Designing a Minibinder for an ADF-H Domain-Containing Protein

The target is an ADF-H domain-containing protein from Pentapetalae: MANAASGMAVHDDCKLKFLELKTKRTYRYIVYKIEEKQKQVTVEKLGEPGQSYEDFTACLPADECRYAVYDFEFLTEGNVPKSRIFFIAWSPDTSKVRSKMIYASSKDKFRRELDGIQIELQATDPSEMDLDVFKSRAK

The starting binder is: QIEELIRESKELEKEINKLNRELFPLYEKIDENSEFYKKIERRWLEVVYYQKLKEKFADSKDINELKIKKSLLEKIKKVLEEIIEAIKKHQ

Every structure and binding outcome here is computed, not measured.

Q: Could you say whether E28->L/L45->F/A58->Y in the binder is a favourable change?

A: No, it is predicted to be strongly unfavourable. Beforehand, binder L45 in helix 2 rests against target V97, while E28 grazes target M8 and K39, and A58 grazes target R137. The variant has no reliable modelled placement, so we cannot assign blame. The starting binder remains the parent sequence, the best so far.

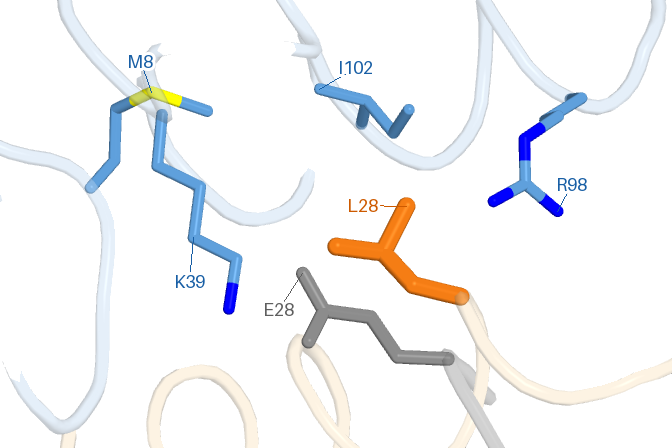
E28->L near target M8, K39, R98 and I102, with the old side chain gray, the new one orange and target residues blue. Throughout, dashed lines are the polar contacts of just the one model drawn; some don't hold up in repeat predictions, and the text doesn't count them.

Q: Is the F24->K/P25->M/Y37->W variant expected to keep, gain or lose binding?

A: It is expected to lose binding. Binder F24 in helix 1 lies against target G7, M8 and S105, whereas P25 has no lasting contact and Y37 only brushes target R98. Trading a contacting ring for a charge may be the cost, but the new contacts are uncertain.

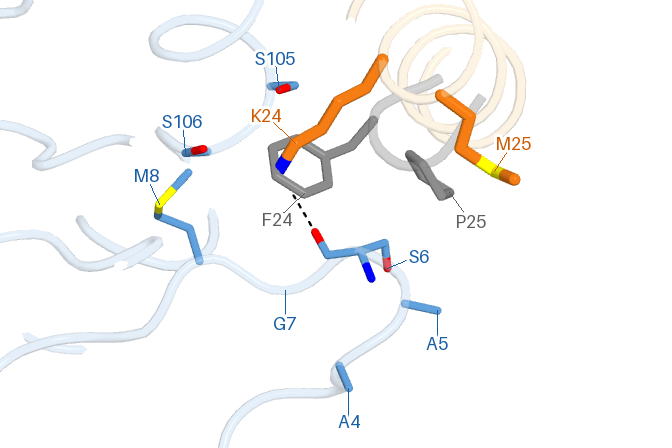
F24->K/P25->M near target G7, M8 and S105.

Q: What consequence does N20->Q/P25->V/D59->H have for binding?

A: Predicted binding becomes much weaker. In the parent sequence, N20 meets target S105, and loop residue D59 forms a salt bridge with target R137. Histidine cannot supply that negative charge, though with three substitutions and no dependable structure the cause stays open.

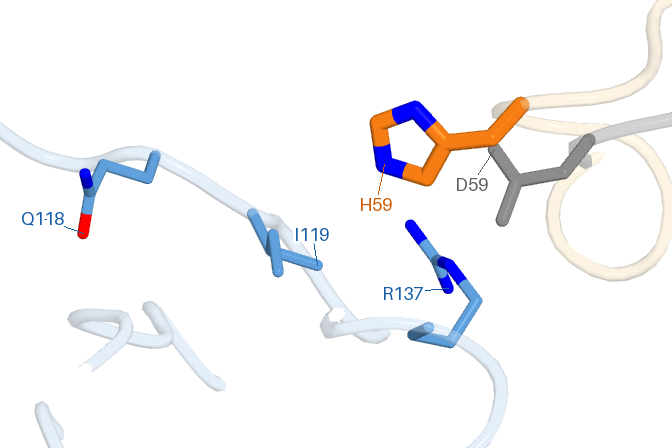
D59->H near target Q118, I119 and R137.

Q: Is binding enhanced by the W44->Y variant?

A: Yes, greatly enhanced in the prediction. Binder W44 in helix 2 touches target V97, K100, M101 and A104, and tyrosine keeps all but A104. The smaller ring may fit this largely nonpolar helix face more comfortably, although the contacts alone do not explain the gain. Y44 joins the parent sequence.

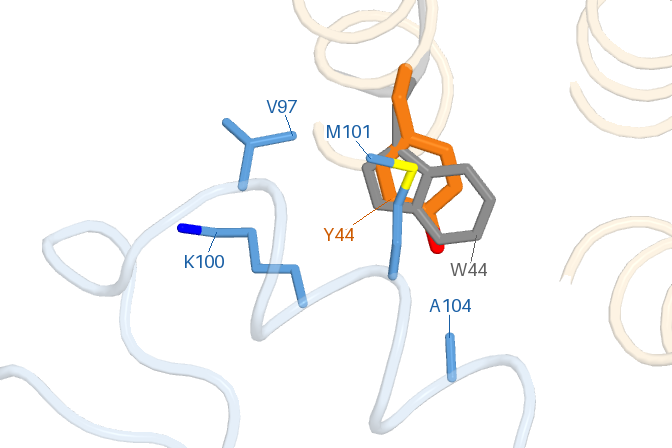
W44->Y near target V97, K100, M101 and A104.

Q: Is binding worse or better with R21->G/Q51->E/A58->Q?

A: Neither; modelled binding is about the same, so the parent sequence stands. Binder R21 pairs with target D108 but also sits near the positive target R112. Glycine gives up both attraction and repulsion, and its backbone hydrogen-bonds to target S6, so the effects may cancel. Binder position 51 still has no stable contact, position 58 still grazes target R137, and K52 loses a salt bridge to target D125.

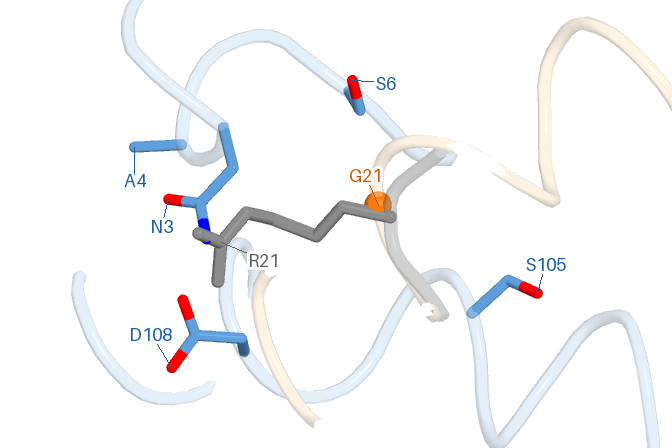
R21->G near target S6, S105 and D108.

Q: True or false: with P25->S/E41->R/D59->I, the binder binds less well than the parent sequence.

A: False; it is predicted to bind about as well, and nothing is carried forward. Binder position 41 leans on target V97 with either charge, and position 25 stays unengaged. I59 replaces the salt bridge to target R137 with packing, while Y44 loses touch with target K100. Neither acidic side chain appears indispensable in this combination.

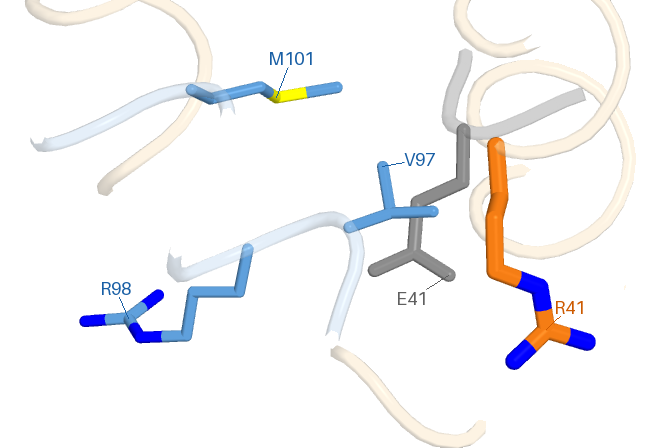
E41->R near target V97, R98 and M101.

Q: Would you call L45->E a favourable substitution?

A: It is predicted to be neutral, and L45 stays. Both side chains reach target V97 from helix 2, suggesting that glutamate's methylene groups can stand in for leucine here.

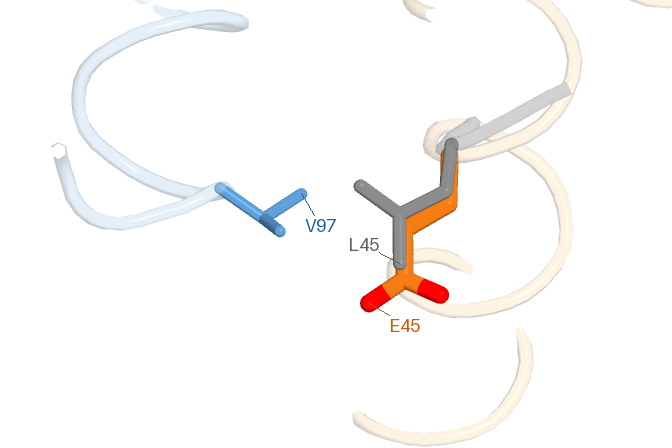
L45->E near target V97.

Q: Should we expect Y27->R to keep, gain or lose binding?

A: We should expect a large loss. Binder Y27 in helix 1 nestles against target R98 and M101, and the variant cannot be placed with confidence. An aromatic ring suits both methionine and the flat end of arginine, whereas a second arginine plausibly repels target R98.

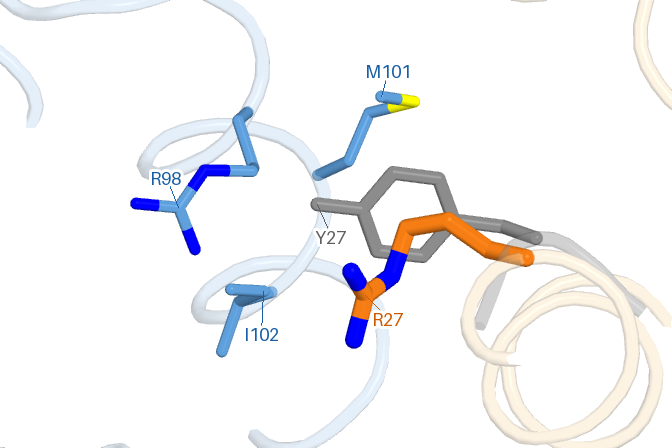
Y27->R near target R98, M101 and I102.

Q: What does K18->S do to binding?

A: Essentially nothing in the prediction, so it is not adopted. Neither lysine nor serine at this helix 1 position holds a contact with the target.

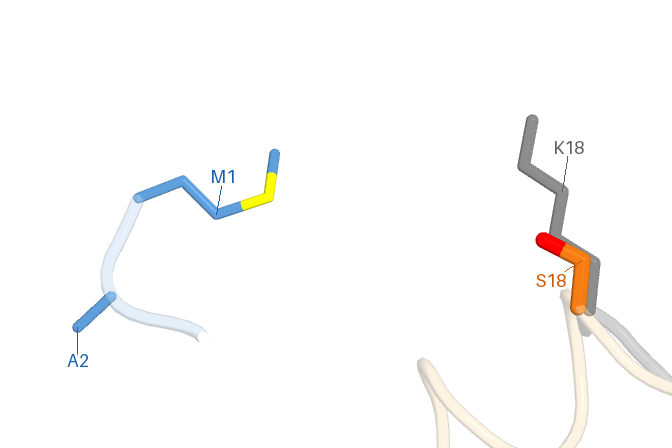
K18->S near target M1 and A2.

Q: Does R21->E/F24->D/E41->D enhance binding?

A: No, computed binding is sharply diminished. In the parent sequence, R21 pairs with target D108, F24 covers target G7, M8, I102 and S105, and E41 meets target V97. No trustworthy arrangement emerges for the variant. E21 might repel target D108, and aspartate is a poor substitute for a hydrophobic ring, but these effects are not separated.

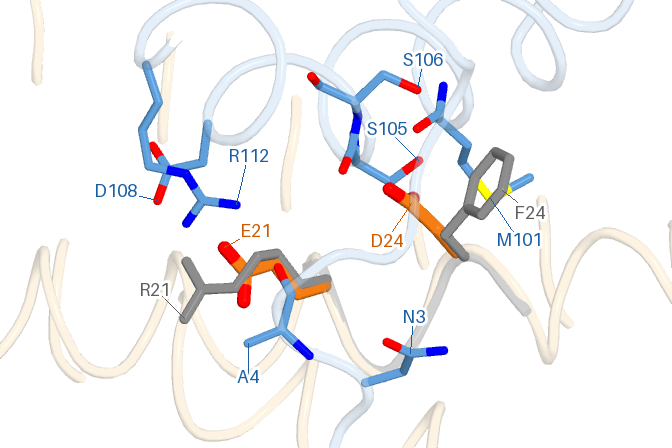
R21->E/F24->D, with the variant laid onto the earlier design's pose, near target M101, S105, D108 and R112.

Q: Is binding better or worse with K18->R?

A: Neither; it is predicted to be about unchanged, and K18 stays. Arginine, like serine before it, finds no lasting partner on the target.

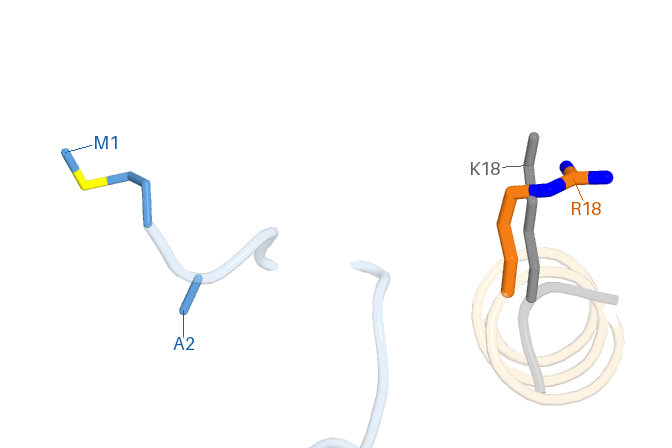
K18->R near target M1 and A2.

Q: True or false: N17->H/F24->T/Y37->V binds less well than the parent sequence.

A: True, as modelled. Binder H17 preserves the contact with target D108, while V37 loses a faint touch on target R98. T24 exchanges the ring's broad packing for a hydrogen bond to target S105, probably a poor trade, though it is not tested alone. Binder K52 also loses its salt bridge to target D125, as it does in an earlier neutral variant.

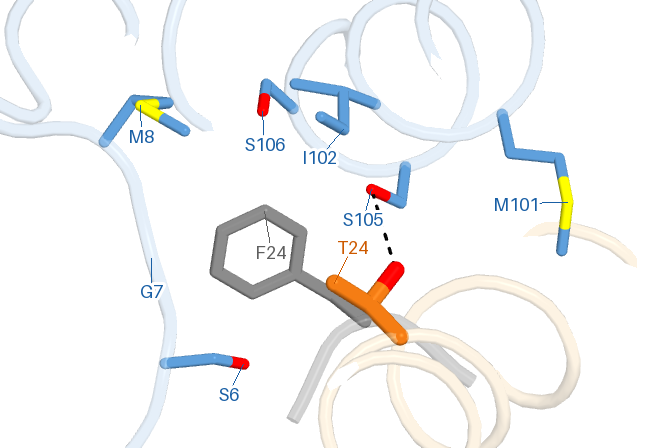
F24->T near target G7, M8, I102 and S105.

Q: May I ask whether E32->Q is favourable?

A: It is predicted to be neither favourable nor harmful, and is left behind. In this binder loop, glutamate only skims target R98 in the parent sequence. Glutamine settles against it more fully, without evident benefit.

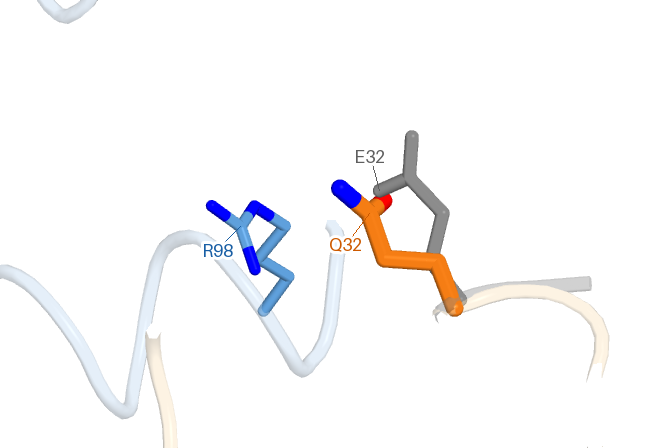
E32->Q near target R98.

Q: Is Y37->M/E41->W/V48->W likely to keep, gain or lose binding?

A: It is predicted to lose binding, although all three helix 2 positions make new contacts. M37 goes beyond tyrosine's light touch on target R98 to engage V97 and M101 too. W41 adds target K100 and M101 to V97. Position 48 leaves target K100 for S91, Q122 and T124, with a backbone hydrogen bond to Q122.

Meanwhile the binder shifts. Its Y27 and I30 gain backbone hydrogen bonds to target R98, but N17 and R21 let go of target D108, and F24 trades target S105 for K39. The added bulk may be levering helix 1 out of place.

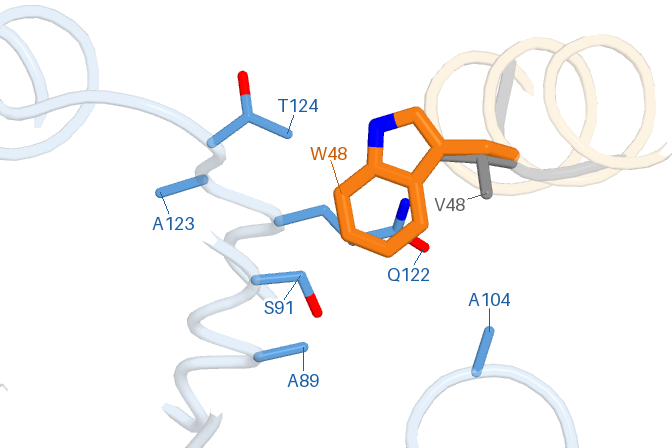
V48->W, with the old binder laid onto the new pose, near target S91, Q122 and T124.

Q: What follows for binding from N20->H/Y37->F/K61->E?

A: Predicted binding becomes much stronger. Binder H20 in helix 1 reaches target A104 as well as the S105 that asparagine touches. F37 gives up the slight contact with target R98, and loop position 61 has no stable partner before or after. Binder F24 gains target M101 while leaving M8 and S105, and Y44 leaves target K100. Histidine's broader packing may help, but no substitution can be credited alone. All three join the parent sequence.

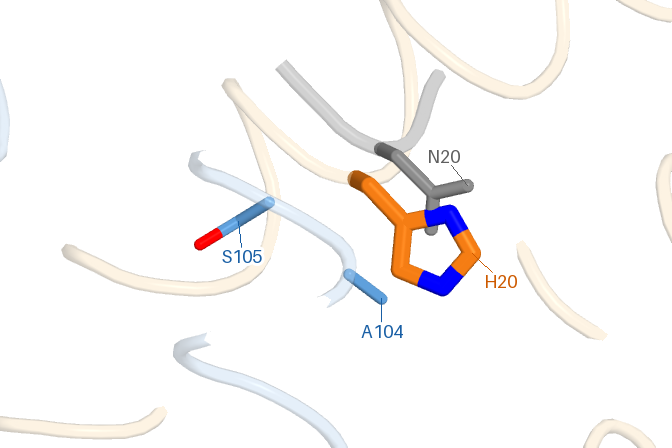
N20->H near target A104 and S105.

Q: Is binding enhanced by E41->Q?

A: No, predicted binding is greatly diminished. Glutamine touches target V97 just as glutamate does, while binder F24 loses target M101 and Y44 regains target K100. These small changes do not readily explain the drop. Nor does losing the negative charge, since an earlier variant containing R41 is tolerated.

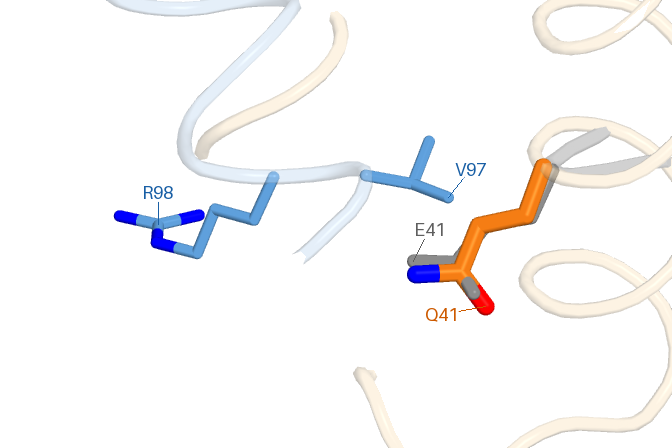
E41->Q near target V97 and R98.

The best design carries N20->H/Y37->F/W44->Y/K61->E and is predicted to bind far better than the start, with a confidently modelled interface: QIEELIRESKELEKEINKLHRELFPLYEKIDENSEFFKKIERRYLEVVYYQKLKEKFADSEDINELKIKKSLLEKIKKVLEEIIEAIKKHQ

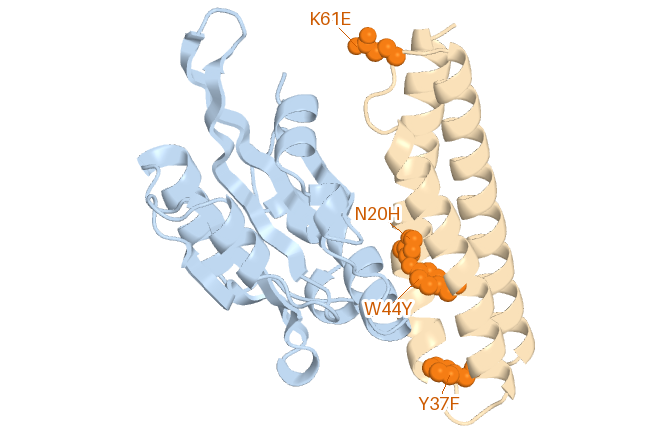
The final complex, with the target pale blue, the binder pale orange and side chains that differ from the start as orange spheres.

What does this target want from a binder? The predictions favour rings laid along the target helix from V97 to S105: binder H20 against target A104 and S105, F24 against M101 and I102, Y27 against R98 and M101, and Y44 against V97 and M101. Single substitutions support tyrosine over arginine at 27 and over tryptophan at 44. The evidence for H20 and F24 comes from combined changes.

Around this core, binder L23, E41, L45 and V48 add packing, and modelled salt bridges join binder R21 to target D108, E28 to R98, K52 to D93, and E55 and D59 to R137. Those at 21 and 59 appear replaceable in some combinations, and binder positions 18, 32 and 45 tolerate the substitutions tried. The predictions favour keeping E41 over glutamine, and avoiding charged or small polar residues at 24, arginine at 27, and combined bulky substitutions on helix 2 that may displace helix 1.